Researcher: The target is the receiver domain protein of a putative signal transduction response regulator from Candidatus Nitrososphaera gargensis.

Target sequence: MDWKPLVLLGESDKKMDAALTGMLKRQGVAVVAANTPKELLNLLDKYKEAIDLVCINGRLASERGGLLISRARTIGRNVRVIVVADRDDDRVNILRYGADEFIQKPLSPDVVAAKIMALIAK

Starting minibinder: MKNFTKEQKELIEKFAKLLDEALYNGEEDLAEAFKSNFKRKMGEDGEEGWEEVKKRAEELKKERKKQ

Predicted starting complex, target first:
């Protein structure tokens, strides 16, 4: 990959966050991460011209009626949105908010990283 | 910013602020991502535009070092 993608990662589980970040960095991907809706909105606005993909958990995806997803969609069609969610999360509404992919837990971090890389690919 | 459009000039200023901050914080991966993403957005003006980004980021760095 001749370019360095930027992923915004929203995961409240610190172990999952660290694992995904490490795997993505090994693949040549830059990562900015946060674990609250407020922090994620701030990072999204700050890096909106540079973000290639947003990966967030289902709780964050559903906050305030899908505000994170809708905000990411206003950046442009270039930005991909993946939601990694628990079985209890509302798949239908998350996809309606505009997510490109809904991935249901339990999953290993390497499977999530592989999905992210597939969506980023040219 | 001699031959750039208004839109391109705004992008140069935005990425210069991002680059200055990333370099200040030692975030090399992020700085490289800004470079590649900026060049992609600028198309054939990418190389010339990135030189302007770097020049503007250095100006911002000097402004920070003034007391």
């Amino acid at each position: 990959m001749d370019w360095k993608p930027l992923v915004l990662l929203g995961e409240s589980d610190k172990k999952m966050d660290a694992a995904l970040t490490g795997m993505l960095k090994r693949q040549g991907v830059a990562v900015v991460a946060a674990n609250t809706p407020k922090e994620l909105l701030n990072l999204l606005d700050k890096y909106k011209e540079a973000i290639d993909l947003v990966c967030i958990n289902g709780r964050l995806a559903s906050e305030r009626g899908g505000l994170l997803i809708s905000r990411a969609r206003t950046i442009g069609r270039n930005v991909r949105v993946i939601v990694v969610a628990d079985r209890d999360d509302d798949r239908v509404n998350i996809l309606r908010y505009g997510a490109d992919e809904f991935i249901q837990k339990p999953l290993s971090p390497d499977v999530v990283a592989a999905k992210i890389m597939a969506l980023i690919a040219k | 910013m001699k031959n750039f459009t208004k839109e391109q000039k705004e992008l140069i200023e935005k990425f210069a602020k991002l680059l200055d901050e990333a370099l200040y914080n030692g975030e090399e991966d992020l700085a490289e991502a800004f470079k590649s993403n900026f060049k992609r957005k600028m198309g054939e003006d990418g190389e010339e535009g990135w030189e302007e980004v770097k020049k503007r980021a250095e100006e911002l760095k000097k402004e920070r070092k003034k007391q």

Modeller: Every structure and binding effect here is a computer prediction, not a measurement.

Researcher: The first trial gives the binder alanine in place of Lys14, tyrosine in place of Leu18 and isoleucine in place of Leu30. Is it expected to keep, gain or lose binding?

Modeller: Likely to lose binding. On the binder's first helix, Leu18 rests against target Tyr47, while tyrosine reaches further and hydrogen-bonds to the backbone of target Lys46 and Glu49. But Ala14 only grazes Glu49, and Ile30, on the second helix, keeps target Val32 while losing Leu6, which binder Phe34 picks up. These losses may outweigh the gains.

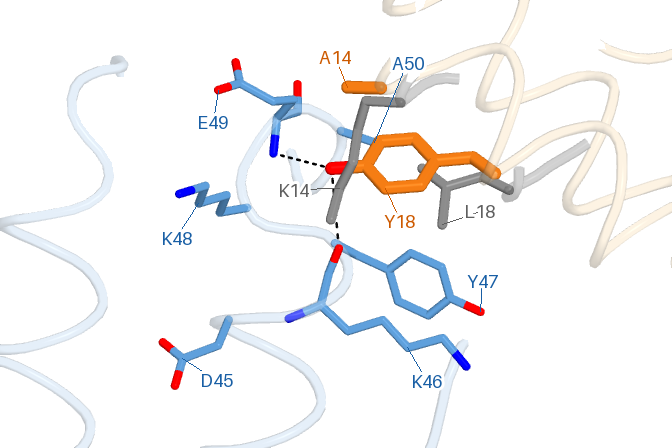
Tyrosine in place of Leu18 and alanine in place of Lys14, with old side chains gray, new ones orange and target Asp45 through Ala50 blue. Only one of the repeated predictions is pictured each time, with dashes for its possible hydrogen bonds; the text counts only contacts that most of the models share.

Researcher: Are tyrosine in place of Leu18, aspartate in place of Glu21 and phenylalanine in place of Glu32 likely to strengthen binding?

Modeller: No, they probably weaken it greatly. Tyr18 makes the same backbone bonds, Asp21 keeps the salt bridge to target Lys46 and adds a hydrogen bond to Tyr47, and Phe32 still touches target Lys4. The contacts don't explain the loss.

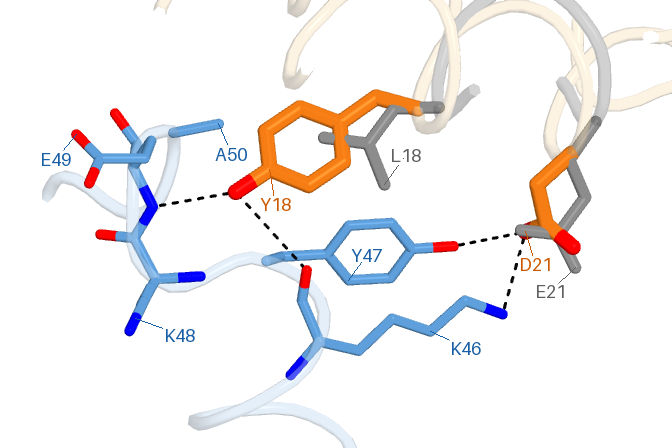
Tyrosine in place of Leu18 and aspartate in place of Glu21, with target Lys46 through Ala50.

Researcher: Would tryptophan in place of Phe34 improve on the baseline, still the starting design?

Modeller: No, a large predicted setback. Phe34, on the second helix, fits against target Tyr47 and Ala50. With tryptophan, no reliable bound arrangement emerges, suggesting too little room for the larger ring.

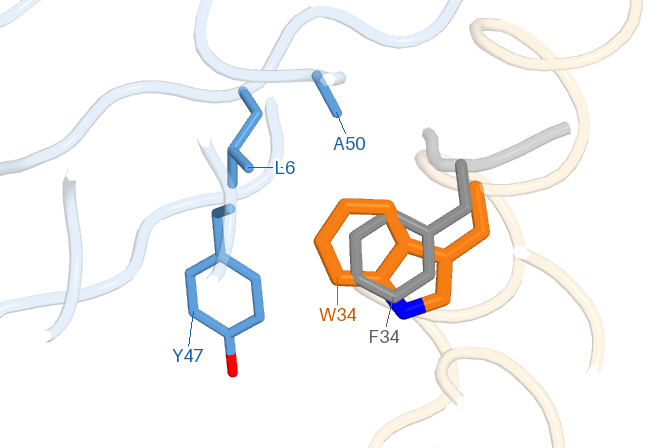
Tryptophan in place of Phe34, with target Leu6, Tyr47 and Ala50.

Researcher: With aspartate in place of Ser36, should binding hold, rise or fall?

Modeller: It likely rises, and this becomes the baseline. Like serine, aspartate touches target Trp3 and hydrogen-bonds to the backbone of Lys4, whose positive side chain may favor an acidic neighbor. Elsewhere, binder Lys14 gains a salt bridge to target Glu49, while binder Lys41 stops packing against it.

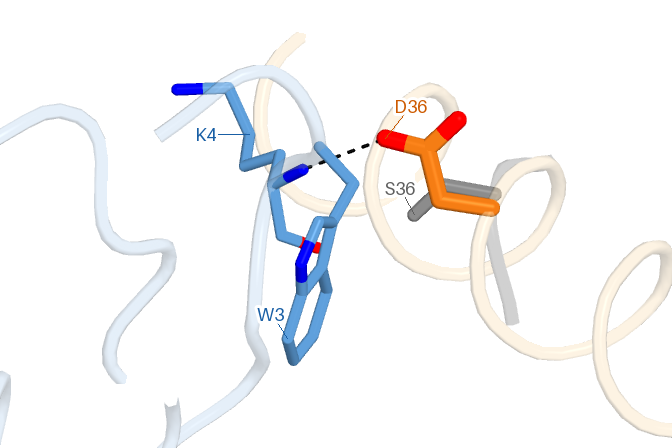
Aspartate in place of Ser36, with target Trp3 and Lys4.

Researcher: Is serine in place of Asn37 likely to tighten binding?

Modeller: No, it is probably neutral, so Asn37 stays. Asparagine hydrogen-bonds to target Asp52 and the Ala50 backbone. Serine bonds to the Glu49 backbone instead and still touches Ala50, while binder Lys41 packs against Glu49 again. These exchanges may roughly cancel.

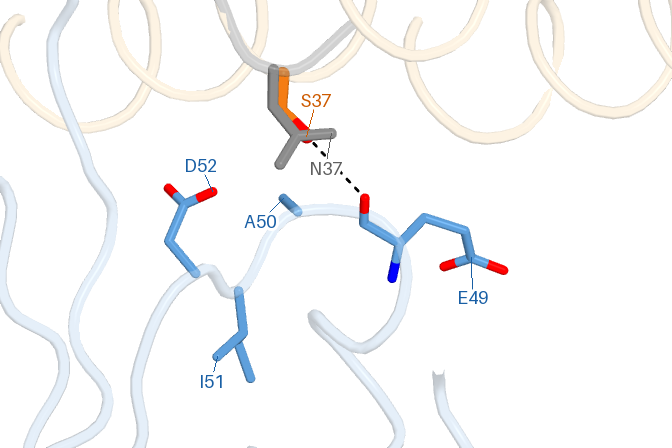
Serine in place of Asn37, with target Glu49 through Asp52.

Researcher: Would switching to arginine in place of Ala33 give a better binder?

Modeller: No, the prediction is a severe setback. Ala33 lies against Lys4 in a target loop, and with arginine the binder cannot be placed with confidence. The second helix may approach too closely there to accommodate a long side chain.

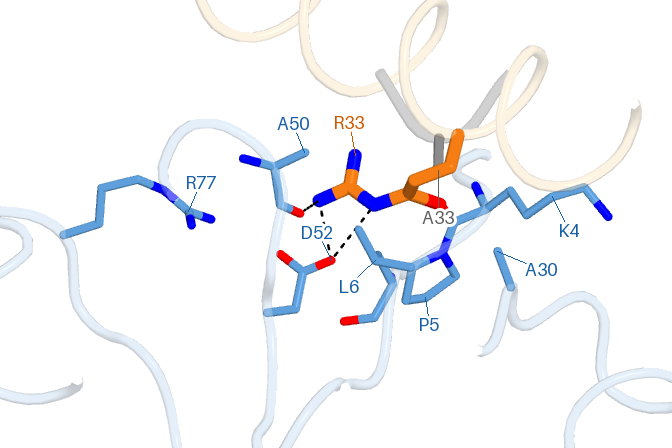
Arginine in place of Ala33, with target residues including Lys4, Pro5 and Leu6.

Researcher: Do leucine in place of Lys14, methionine in place of Ala33 and aspartate in place of Asn37 keep, gain or lose binding?

Modeller: They likely lose a great deal. The binding geometry becomes uncertain. Leucine cannot form the salt bridge to target Glu49, methionine may crowd target Lys4, and aspartate may repel target Asp52, asparagine's former partner. Any of these could contribute.

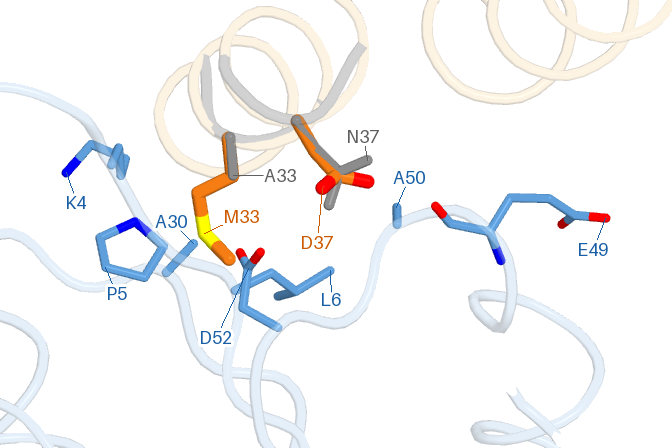
Aspartate in place of Asn37 and methionine in place of Ala33, overlaid on the baseline's pose near target Lys4, Ala50 and Asp52.

Researcher: Are asparagine in place of Phe15, aspartate in place of Glu32 and tryptophan in place of Arg40 likely to strengthen binding?

Modeller: No, they probably weaken it sharply, leaving no dependable model of the complex. In the baseline, Phe15 covers target Glu49 and Ala50, Glu32 touches target Lys4, and Arg40 lies against target Trp3 while pairing with Asp52. Losing that aromatic cover and charge pair is a plausible cause.

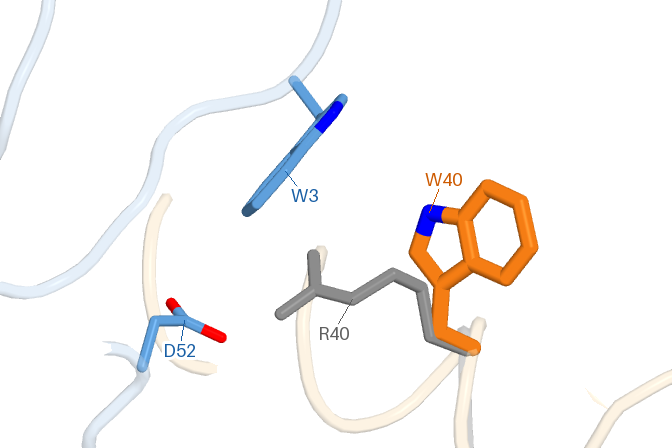
Tryptophan in place of Arg40, overlaid on the baseline's pose with target Trp3 and Asp52.

Researcher: Would lysine in place of Glu21 improve on the baseline?

Modeller: No, it is predicted to be a lateral change and isn't carried forward. The salt bridge to target Lys46 disappears, and lysine finds no lasting partner, which suggests that this bridge contributes little.

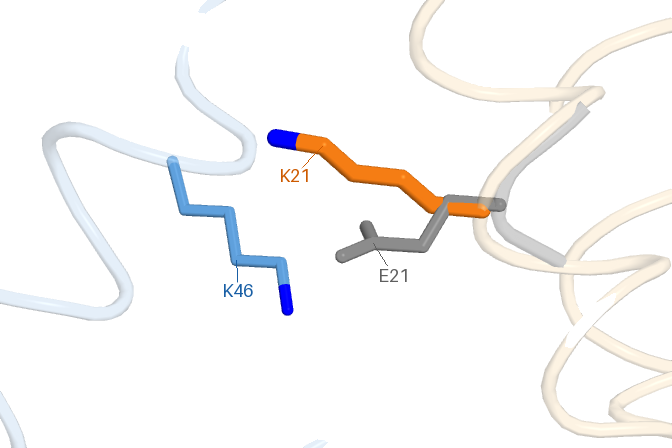
Lysine in place of Glu21, with target Lys46.

Researcher: What is expected of binding with valine in place of Lys14, lysine in place of Arg40 and proline in place of Lys41?

Modeller: A likely loss. Lys40 preserves arginine's contacts with target Trp3 and Asp52. However, Val14 touches target Glu49 without a salt bridge, and Pro41 gives up the hydrogen bond to that residue's backbone. Proline may also distort the second helix.

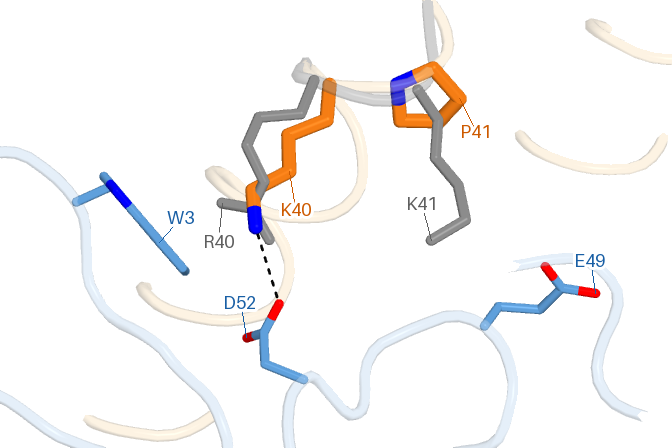
Lysine in place of Arg40 and proline in place of Lys41, with target Trp3, Glu49 and Asp52.

Researcher: Is stronger binding likely with glutamate in place of Leu18, methionine in place of Phe34 and tyrosine in place of Arg40?

Modeller: No, it is probably far weaker, with no clear docking position. Leu18 and Phe34 both give target Tyr47 a nonpolar surface, which a charged side chain and a flexible one may fail to reproduce. Tyrosine also cannot replace arginine's salt bridge to target Asp52.

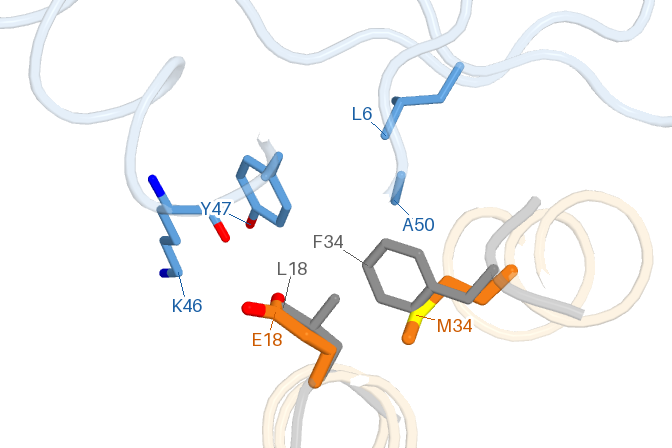
Glutamate in place of Leu18 and methionine in place of Phe34, overlaid on the baseline's pose with target Leu6, Lys46, Tyr47 and Ala50.

Researcher: Would proline in place of Leu18, alanine in place of Glu21 and serine in place of Glu32 be an improvement?

Modeller: No, a major setback is expected. The original residues meet target Tyr47, Lys46 and Lys4 respectively, but their replacements cannot be reliably located. Proline disrupting the first helix is one possibility, though this trial doesn't isolate it.

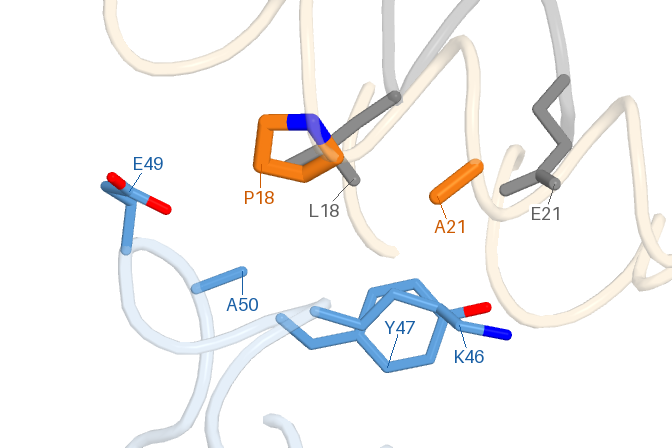
Proline in place of Leu18 and alanine in place of Glu21, with target Lys46, Tyr47, Glu49 and Ala50.

Researcher: Is tryptophan in place of Glu32 expected to keep, gain or lose binding?

Modeller: Likely to lose it. Tryptophan still lies against target Lys4, and binder Lys41 regains packing with target Glu49, so the contacts offer no clear reason. A polar side chain may simply suit the neighborhood of Lys4 better than a bulky ring.

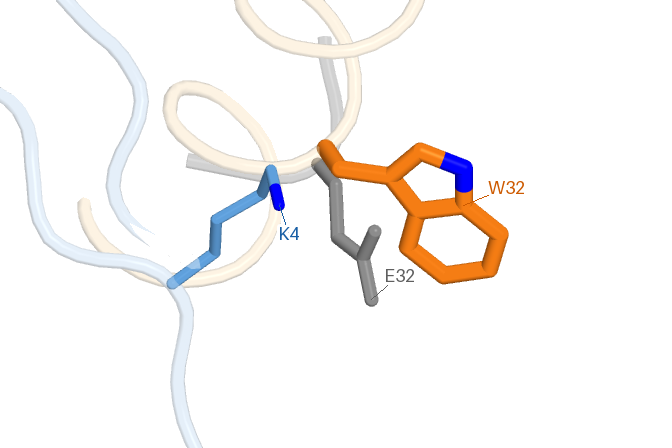
Tryptophan in place of Glu32, with target Lys4.

Researcher: Are tyrosine in place of Leu18, serine in place of Asp36 and lysine in place of Arg40 likely to strengthen binding?

Modeller: No, they probably weaken it. Tyr18 adds a hydrogen bond to the target's Lys46 backbone, and binder Lys41 gains a salt bridge to target Glu49. Against that, Lys40 keeps target Trp3 but loses Asp52, and Ser36, despite unchanged contacts, reverses an earlier favorable mutation.

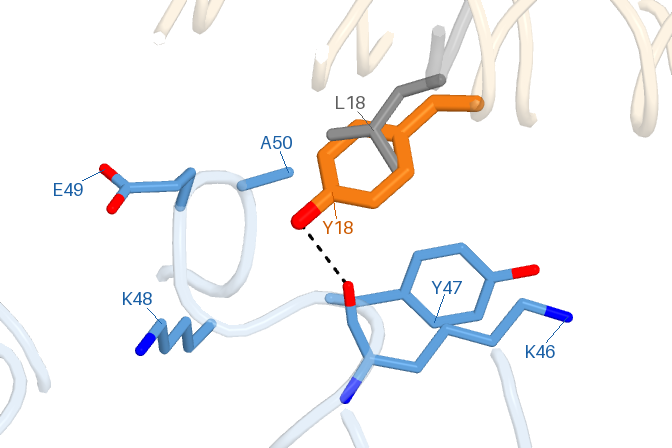
Tyrosine in place of Leu18, with target Lys46 through Ala50.

Researcher: Would glutamate in place of Ala33 beat the baseline?

Modeller: No, it is a large computed setback. Alanine's fit against target Lys4 gives way to an unresolved interface, even though glutamate could attract lysine. Since arginine also fares badly here, size seems to matter more than the sign of the charge.

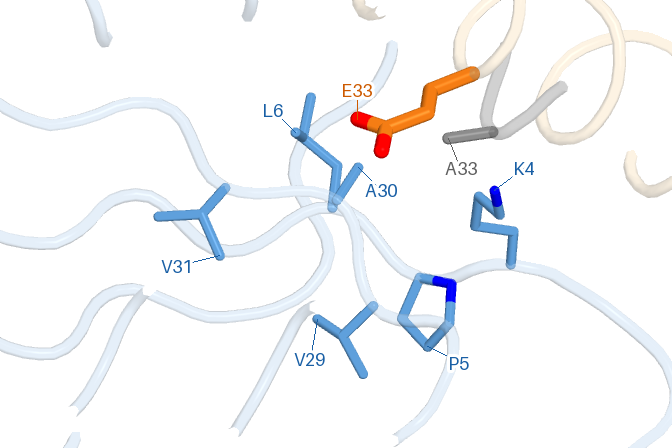
Glutamate in place of Ala33, with target residues including Lys4, Leu6 and Ala30.

Researcher: With aspartate in place of Glu21, glutamine in place of Glu32 and alanine in place of Lys66, should binding hold, rise or fall?

Modeller: It likely rises, making this the baseline. Asp21 retains the salt bridge to target Lys46, and Gln32 stays against target Lys4. Position 66, on the binder's third helix, has no persistent target contact before or after. The contacts don't explain the gain, and no single mutation can be credited.

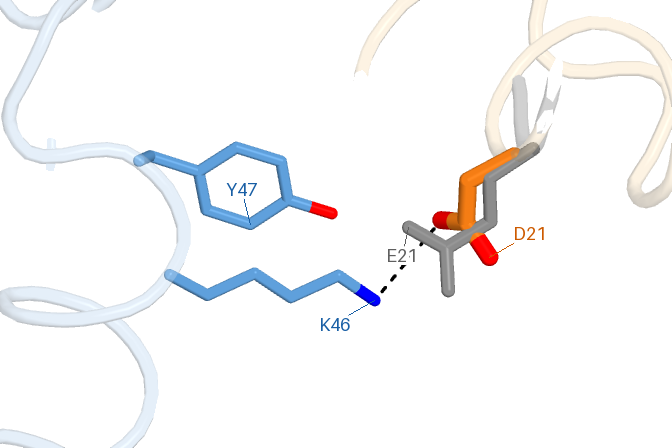
Aspartate in place of Glu21, with target Lys46 and Tyr47.

Researcher: Which design is best overall?

Modeller: That one, combining those three mutations with aspartate in place of Ser36. It is predicted to bind far better than the start, with a confidently modelled interface.

Final sequence: MKNFTKEQKELIEKFAKLLDDALYNGEEDLAQAFKDNFKRKMGEDGEEGWEEVKKRAEELKKERKAQ

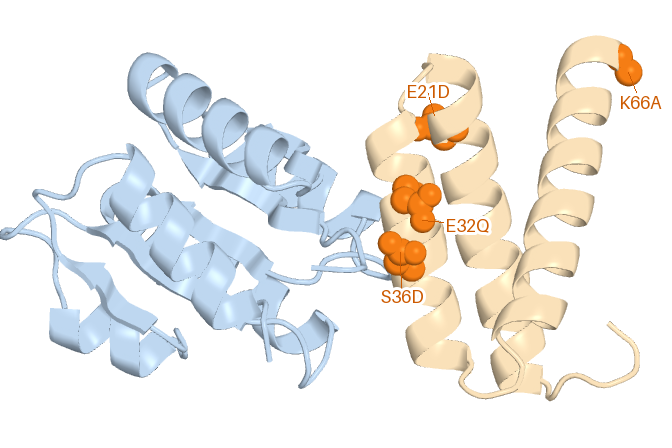
The final complex, with the target pale blue, the binder pale orange and side chains that differ from the start as orange spheres.

Researcher: What does this target want from a binder?

Modeller: The predictions favor a nonpolar center, with binder Phe15, Leu18 and Phe34 covering the target's Tyr47 and Ala50 patch, and binder Leu30 against target Leu6 and Val32. Along the target's Trp3 and Lys4 loop, they favor a small alanine at binder position 33, aspartate at 36, and glutamine or glutamate at 32.

Polar contacts surround that center: binder Lys14 and Lys41 engage target Glu49, while binder Asn37 and Arg40 engage target Asp52. Position 37 also tolerates serine, and position 21 even tolerates a charge reversal.

The predictions argue most directly against long side chains at 33 and tryptophan at 32 or 34. Tyrosine at 18, prolines in the interface helices and replacements for Lys14 or Arg40 also look unfavorable, though that evidence comes only from combined mutations.